The target is a bacterial thioredoxin-like fold domain-containing protein.

Target sequence: MHVIEVLGSGCQKCQYVEKIVREVVHEAGLEAEVRHVTDYAEIASRGVLSTPGLVIDGTVVMAGRIPTRDQVAAWLGIG

Starting nanobody, numbered sequentially along the chain: QVQLVETGGGLVQAGGSLRLSCAASGNDFTFDIMGWFRQAPGKQRELVAAILPGDRIVYADSVKGRFTISRDNTKGSVYLQMNSLKPEDTAVYYCAAVRDGGDYPDELYWGRGTQVTVSS

The predicted pose of the binder on its target:
């Protein structure tokens, strides 16, 4: 089971990242828990200051960007 | 165009102190977040301290009680007072600043880094 955290204040850019992640997980049939972390102190504790951020299984895979579906798939070991 | 310049790094004996400064060059900017990262050889860059929106302050556990972050918003400057330095604090220290991107991704700016070396 994957644990995926979307980091950001809940604005449209962060919601869009969450949508991409959930779609990739669903299409691949993966078991994953997707969390949205909105508190800046918690986001900073992961070493991220620029949002949106994405953490997959404890590893920060991106920050300050919008990922493509292919990038998310690759980070999850699907492509 | 934003350029961040760190000063105050150097060589110091364990138990000593250094004060790092970082200022935006050539521009008068207000940033939503300012902070410090460090990177030791062979390690990933890690957060040391940051001043977050609402003037909330976070520190890495390894530096709590020893380091103090402050900022001067009128100058776009951030400072790191480092006391009781240990050899494991040896790293290149980078200033970081973030401008909220609104509906766009946030803009992250890095300084060039300043070396801090703590001898035993």
């Amino acid at each position: 089971m994957h644990v995926i955290e979307v980091l950001g204040s809940g604005c449209q850019k962060c919601q869009y990242v969450e949508k991409i992640v959930r779609e990739v997980v669903h299409e691949a049939g993966l078991e994953a828990e997707v969390r949205h972390v909105t508190d800046y102190a918690e986001i900073a504790s992961r070493g991220v200051l620029s949002t949106p951020g994405l953490v997959i299984d404890g590893t920060v895979v991106m920050a300050g960007r919008i990922p493509t579906r292919d990038q998310v798939a690759a980070w999850l070991g699907i492509g | 165009q934003v350029q961040l310049v760190e000063t105050g790094g150097g060589l110091v004996q364990a138990g000593g102190s250094l004060r790092l400064s970082c200022a935006a060059s050539g521009n008068d900017f207000t940033f939503d977040i300012m902070g410090w990262f460090r990177q030791a050889p062979g390690k990933q860059r890690e957060l040391v301290a940051a001043i977050l929106p609402g003037d909330r302050i976070v520190y890495a556990d390894s530096v709590k009680g020893r380091f103090t972050i402050s900022r001067d918003n009128t100058k776009g400057s951030v400072y790191l007072q480092m006391n009781s330095l240990k050899p494991e604090d040896t790293a290149v220290y980078y200033c970081a600043a973030v401008r909220d991107g609104g509906d766009y991704p946030d803009e992250l700016y890095w300084g060039r880094g300043t070396q801090v070396t703590v001898s035993s």

All structures and binding changes described here are computed predictions, not experimental observations.

## Ile33Leu and Val98Arg

Q: What do Ile33Leu in the nanobody's CDR1 and Val98Arg in CDR3 do?

A: The variant scores below the starting design, and its placement becomes uncertain. Both original residues touch the target's Leu49, and Val98 also meets Ser50. A long, charged arginine may suit that greasy spot poorly, though neither mutation is tested alone.

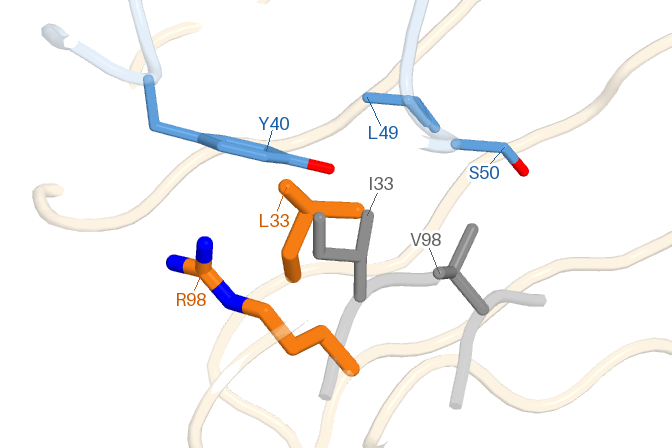
Ile33Leu and Val98Arg near target Tyr40, Leu49 and Ser50, with old side chains gray, new ones orange and target residues blue. Only one of the repeated predictions is pictured each time, with dashes for its possible hydrogen bonds; some don't hold up in repeat predictions, and the text doesn't count them.

## Arg99Asp and Gly102Asp

Q: How does CDR3 respond to Arg99Asp and Gly102Asp?

A: Predicted binding is reduced, with no dependable model of the complex. Arg99 has no steady target contact, while Gly102 hydrogen-bonds to the target's Lys13 through its backbone. These contacts leave the loss unexplained.

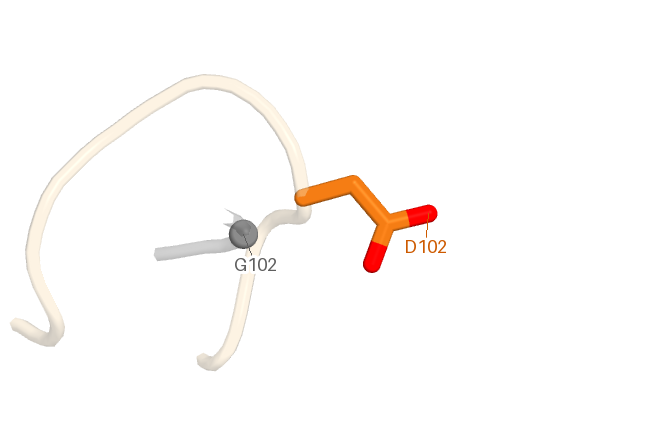
Gly102Asp overlaid on the earlier design's pose, with no target residue close enough to draw.

## Arg56Val and Asp106Gln

Q: What follows from Arg56Val in CDR2 and Asp106Gln in CDR3?

A: This variant is predicted to bind more weakly, and its position is unclear. Arg56 forms a salt bridge with the target's Asp39. Asp106 forms another with target Lys13 and hydrogen-bonds to Thr51. Neutral replacements cannot keep either charge pair, a plausible cause.

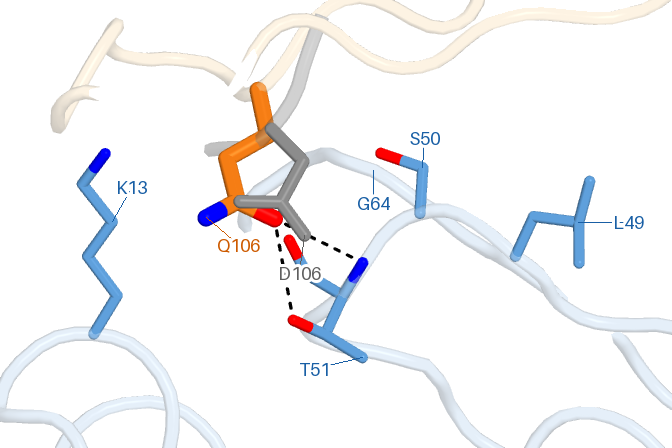
Asp106Gln with target Lys13, Leu49, Ser50, Thr51 and Gly64.

## Leu52Val

Q: What happens with Leu52Val in CDR2?

A: It scores above the starting design and becomes the best design so far. Leucine rests against Tyr40, Ala41 and Ala44 on a target helix. Valine keeps only Tyr40, while the nanobody's Val58 picks up Ala44. The shorter side chain may let CDR2 settle more comfortably against the helix.

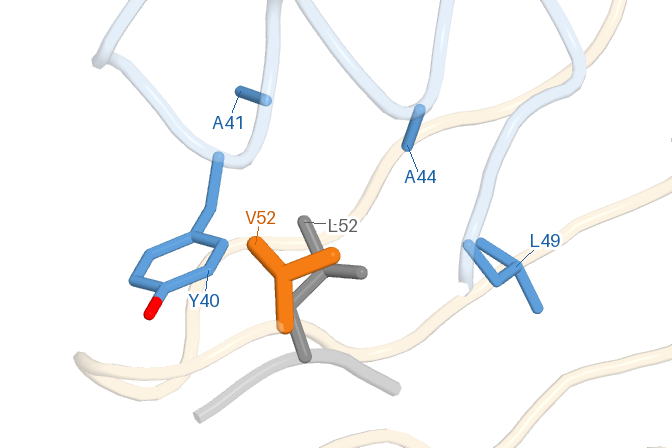
Leu52Val with target Tyr40, Ala41, Ala44 and Leu49.

## Gly101Ala

Q: What is the effect of Gly101Ala in CDR3?

A: Predicted binding is reduced, so glycine stays for now. Either residue only grazes the target's Lys13. The added methyl group gains no contact here, and the contacts offer no reason for the drop.

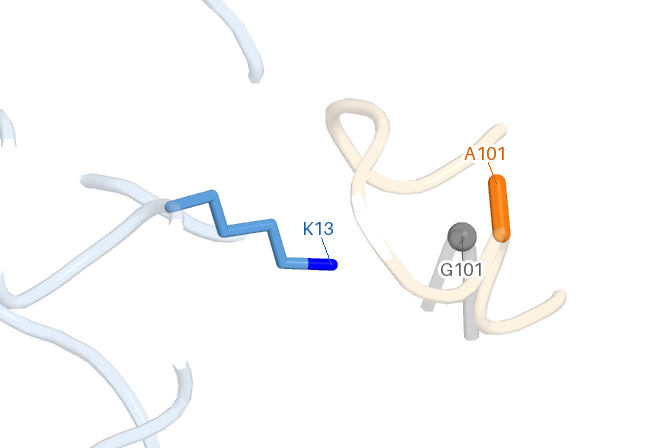
Gly101Ala beside target Lys13.

## Pro53Asp and Tyr104Pro

Q: How do Pro53Asp in CDR2 and Tyr104Pro in CDR3 fare?

A: They score far below the best design so far and yield no trustworthy complex. Pro53 lies against the target's Tyr40, and Tyr104's backbone hydrogen-bonds to target Lys13. Aspartate puts charge beside an aromatic ring, while proline restricts the backbone and lacks an amide hydrogen. Either could contribute.

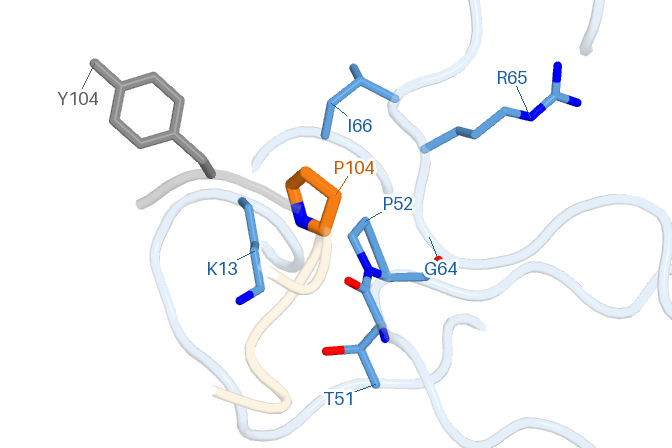
Tyr104Pro overlaid on the earlier pose, with target Lys13, Thr51, Pro52, Gly64, Arg65 and Ile66.

## Asp100Trp, Tyr104Trp and Pro105Leu

Q: What comes of Asp100Trp, Tyr104Trp and Pro105Leu, all in CDR3?

A: The variant is predicted to bind more weakly. Trp100 trades a salt bridge with the target's Lys13 for packing and a hydrogen bond with Tyr40. Trp104 keeps the backbone bond to Lys13. Pro105 nestles among target Pro52, Gly64, Arg65 and Ile66, whereas leucine reaches only Lys13 and Arg65.

The nanobody's Asp106 also loses its salt bridge and part of its hold on target Thr51, suggesting that the loop shifts.

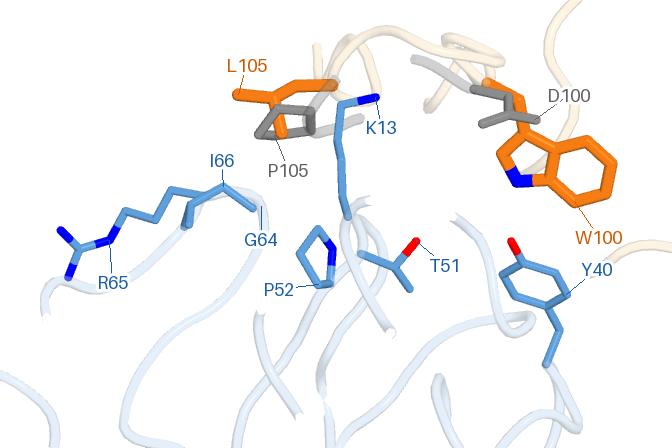
Pro105Leu and Asp100Trp with target Lys13, Tyr40, Thr51, Pro52, Gly64, Arg65 and Ile66.

## Ala50Asp, Val52Ile and Arg56Ser

Q: How does CDR2 take Ala50Asp, Val52Ile and Arg56Ser?

A: Predicted binding is greatly reduced, and the docking is unreliable. Ala50 sits at the edge of the target's Leu49, an awkward place for a charge. Isoleucine adds bulk where Val52 meets target Tyr40, and serine cannot replace Arg56's salt bridge to Asp39. Their shares of the loss are unknown.

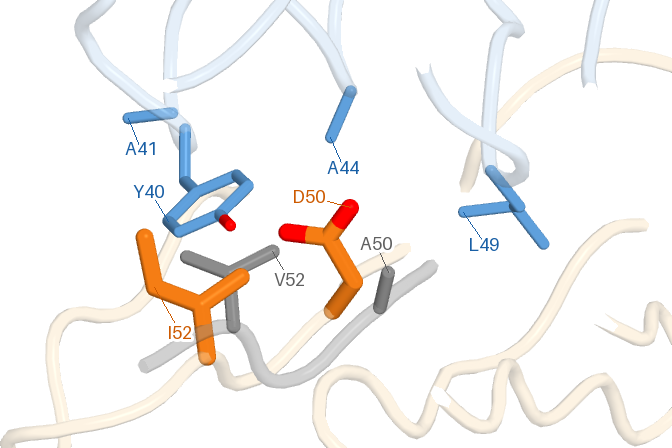
Val52Ile and Ala50Asp with target Tyr40, Ala41, Ala44 and Leu49.

## Asp103Tyr and Leu108Met

Q: What do Asp103Tyr and Leu108Met do in CDR3?

A: Predicted binding is improved, and both carry forward into the best design so far. Asp103 only brushes the target's Gln12 and Lys13, whereas tyrosine lies against Gln12. Leu108 hardly reaches target Ser50, but flexible methionine meets both Leu49 and Ser50.

The nanobody's Leu47 and Ala50 now also touch target Leu49. Fuller burial of that leucine may help, although the mutations cannot be credited separately.

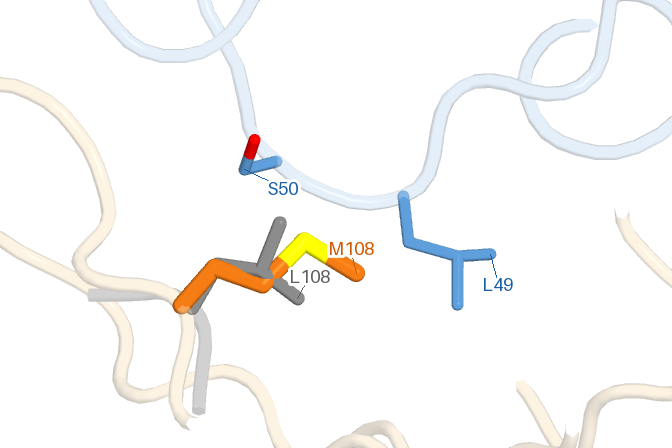
Leu108Met with target Leu49 and Ser50.

## Arg56Phe, Tyr104Arg and Asp106Gln

Q: Where does Arg56Phe in CDR2 lead, alongside Tyr104Arg and Asp106Gln in CDR3?

A: The variant scores far below the best design so far, with no credible placement. It gives up the charges that pair with the target's Asp39 and Lys13. Arginine at 104, where tyrosine's backbone bonds to Lys13, might also repel that lysine.

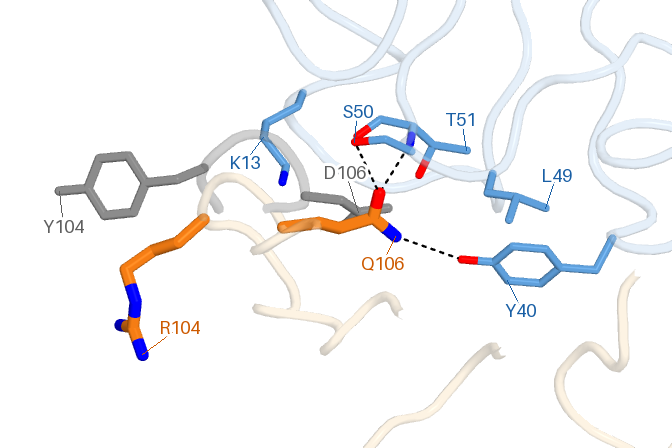
Asp106Gln and Tyr104Arg with target Lys13, Tyr40, Leu49, Ser50 and Thr51.

## Asp100Ile, Gly101Ala and Gly102Asp

Q: What happens when CDR3 receives Asp100Ile, Gly101Ala and Gly102Asp together?

A: The variant is predicted to bind more tightly and becomes the best design so far. Ile100 gives up the salt bridge to the target's Lys13 and leans on Tyr40. Ala101 gains a backbone hydrogen bond to Lys13, Asp102 bonds to it backbone to backbone, and Tyr104 loses its bond.

Gly101Ala scores lower alone, so its effect seems to depend on the surrounding residues.

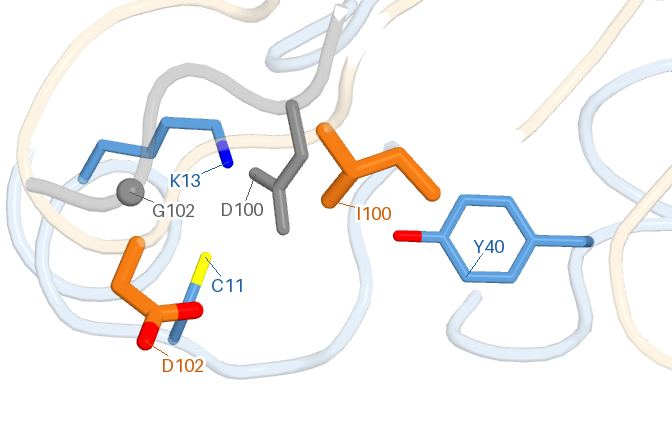
Gly102Asp and Asp100Ile with target Cys11, Lys13 and Tyr40.

## Val58Met

Q: How does Val58Met in CDR2 compare?

A: Predicted binding is essentially unchanged, so valine stays. It covers Ala41, Ala44 and Ser45 on the target's helix, while methionine keeps the last two. This patch appears to accept either nonpolar side chain without rewarding extra length.

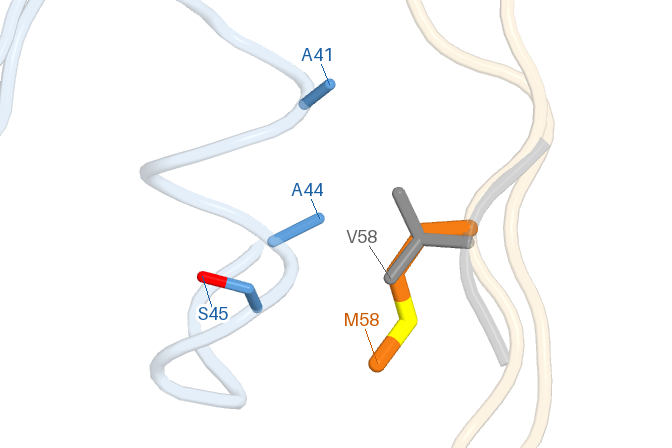
Val58Met with target Ala41, Ala44 and Ser45.

## Asp102Gly

Q: What does the CDR3 reversion Asp102Gly do?

A: It scores level with the best design so far, which keeps aspartate. Glycine makes the same backbone-to-backbone hydrogen bond with the target's Lys13. The side chain therefore seems dispensable, pointing to positions 100 and 101 for the earlier gain.

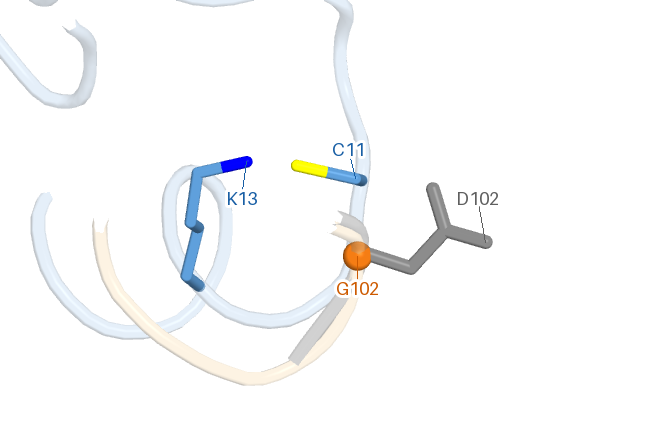
Asp102Gly with target Cys11 and Lys13.

## Ile33Leu, Arg56Met and Asp106Leu

Q: What results from Ile33Leu, Arg56Met and Asp106Leu, one in each CDR?

A: The variant is predicted to bind much more weakly, and its orientation is unresolved. Ile33 touches the target's Tyr40 and Leu49, and leucine changes its shape. More drastically, the nonpolar residues at 56 and 106 cannot form salt bridges or side-chain hydrogen bonds to target Thr51.

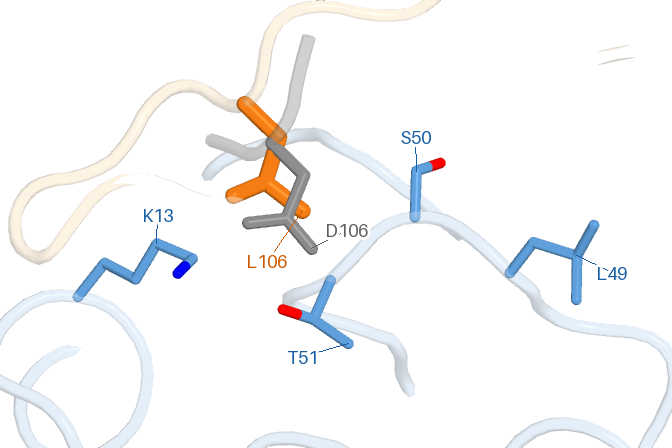
Asp106Leu overlaid on the earlier pose, with target Lys13, Leu49, Ser50 and Thr51.

## Asp102Glu, Tyr103Phe and Tyr104Ile

Q: What about Asp102Glu, Tyr103Phe and Tyr104Ile in CDR3?

A: Predicted binding is about the same, and none is kept. Glu102 retains the backbone bond to the target's Lys13, touches Cys11 and adds hydrogen bonds to Gln12. Phe103 still rests on Gln12, suggesting the hydroxyl is unnecessary, and Ile104 only skims Lys13, as tyrosine does. Extra contacts need not raise the score.

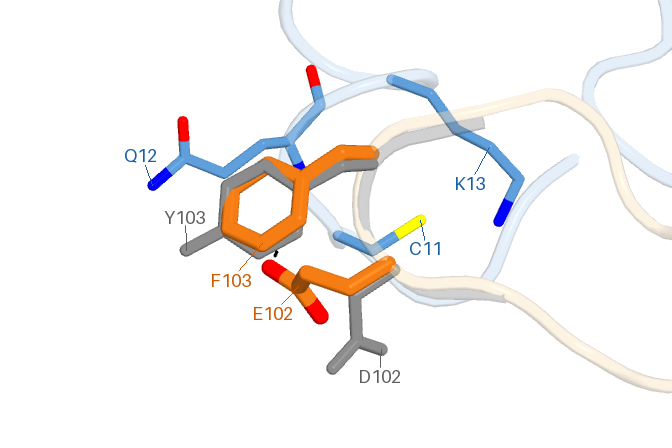
Asp102Glu and Tyr103Phe with target Cys11, Gln12 and Lys13.

## Arg56Asn and Pro105Gln

Q: How do Arg56Asn in CDR2 and Pro105Gln in CDR3 perform?

A: Together they score far below the best design so far. Asn56 loses the salt bridge to the target's Asp39 and merely grazes Ala41. Gln105 keeps target Gly64 but loses Pro52, Arg65 and Ile66. Proline's compact ring probably fits that site better, but both losses could matter.

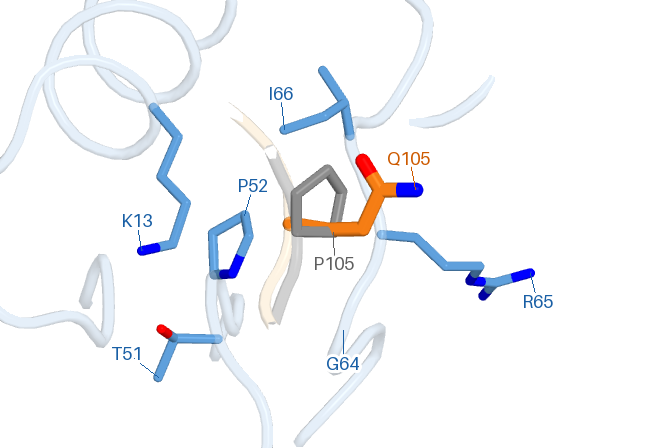
Pro105Gln with target Lys13, Thr51, Pro52, Gly64, Arg65 and Ile66.

## Arg56Tyr, Asp102Leu and Asp106Asn

Q: What follows Arg56Tyr in CDR2 with Asp102Leu and Asp106Asn in CDR3?

A: Predicted binding is sharply reduced, and the modelled arrangement is doubtful. Position 102 holds the target's Lys13 through its backbone, which leucine could in principle preserve. Removing the charges that face target Asp39 and Lys13 from 56 and 106 is the likelier cause.

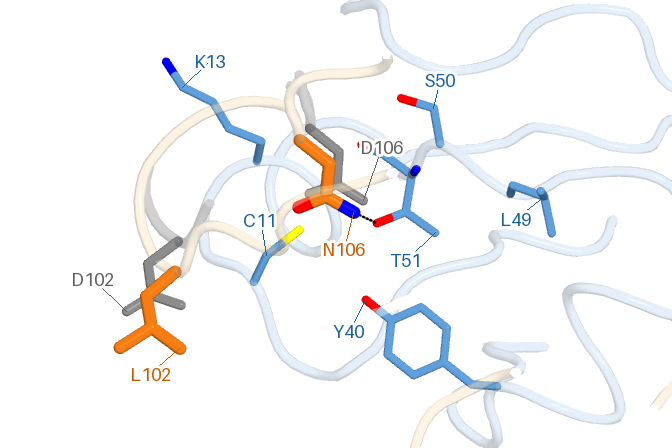
Asp106Asn and Asp102Leu with target Cys11, Lys13, Tyr40, Leu49, Ser50 and Thr51.

## Pro53Met, Tyr103Gln and Asp106His

Q: How does Pro53Met in CDR2 combine with Tyr103Gln and Asp106His in CDR3?

A: The variant is predicted to bind far more weakly and cannot be placed reliably. It removes the rings lying against the target's Tyr40 and Gln12. Histidine also lacks Asp106's negative charge for target Lys13. All three may contribute.

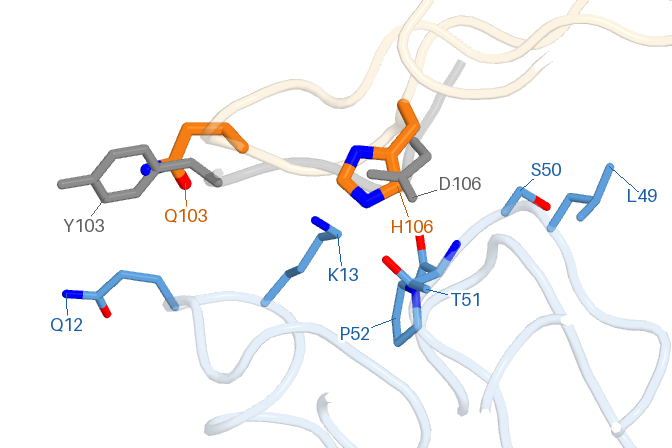
Asp106His and Tyr103Gln overlaid on the earlier pose, with target Gln12, Lys13, Leu49, Ser50, Thr51 and Pro52.

## Asp106Asn

Q: What does Asp106Asn in CDR3 do alone?

A: It scores far below the best design so far. Aspartate pairs with the target's Lys13, touches Ser50 and hydrogen-bonds to Thr51's side chain and backbone. Asparagine, similar in size but neutral, retains only hydrogen bonding to Thr51.

The nanobody's Ala101 and Asp102 also lose their bonds to target Lys13, and Pro105 loses Gly64. The charge appears to hold the wider loop in place.

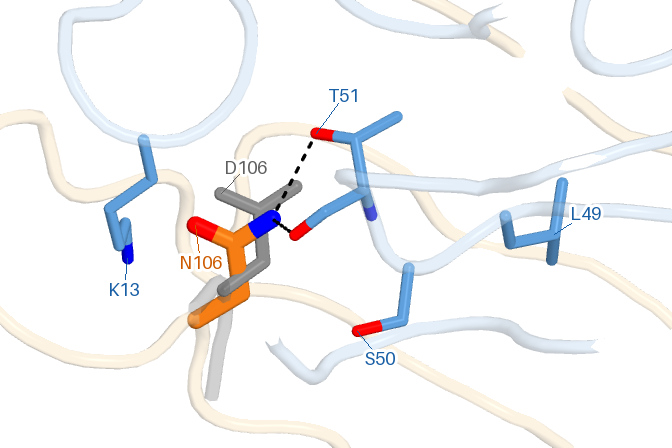
Asp106Asn with target Lys13, Leu49, Ser50 and Thr51.

## What the predictions favor

The best design overall carries Leu52Val, Asp100Ile, Gly101Ala, Gly102Asp, Asp103Tyr and Leu108Met. It scores far above the start, with moderate confidence in its modelled interface.

Final sequence: QVQLVETGGGLVQAGGSLRLSCAASGNDFTFDIMGWFRQAPGKQRELVAAIVPGDRIVYADSVKGRFTISRDNTKGSVYLQMNSLKPEDTAVYYCAAVRIADYYPDEMYWGRGTQVTVSS

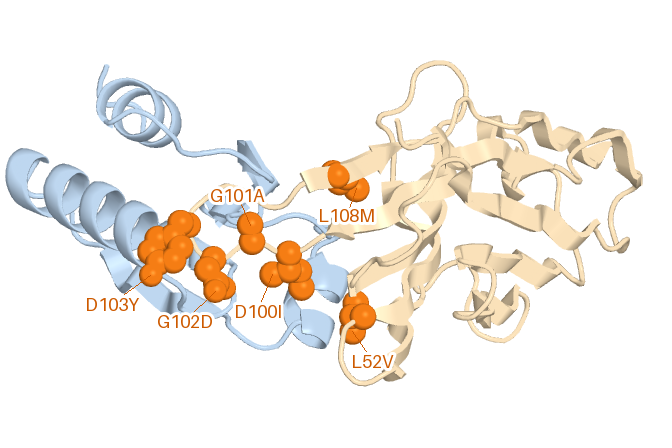
The final complex, with the target pale blue, the nanobody pale orange and changed side chains as orange spheres.

The predictions most clearly favor aspartate at nanobody position 106, linking the target's Lys13 and Thr51. They also favor Arg56 opposite target Asp39 and Pro105 against the target's Pro52 and Gly64 to Ile66, though neither is mutated alone.

Elsewhere, they favor nonpolar packing. The nanobody's Ile33, Phe37, Leu47, Ala50, Val98 and Met108 surround target Leu49. Its Val52, Pro53, Val58 and Ile100 cover the target helix bearing Tyr40, with valine preferred over leucine at 52. An aromatic ring at 103 suits target Gln12, while 101 and 102 hold target Lys13 through their backbones, and 102 accepts glycine, aspartate or glutamate.

The changes to avoid, by these predictions, are replacing Asp106, even with asparagine, and, less certainly, losing Arg56 or Pro105 or placing charges beside the target's Leu49 and Tyr40.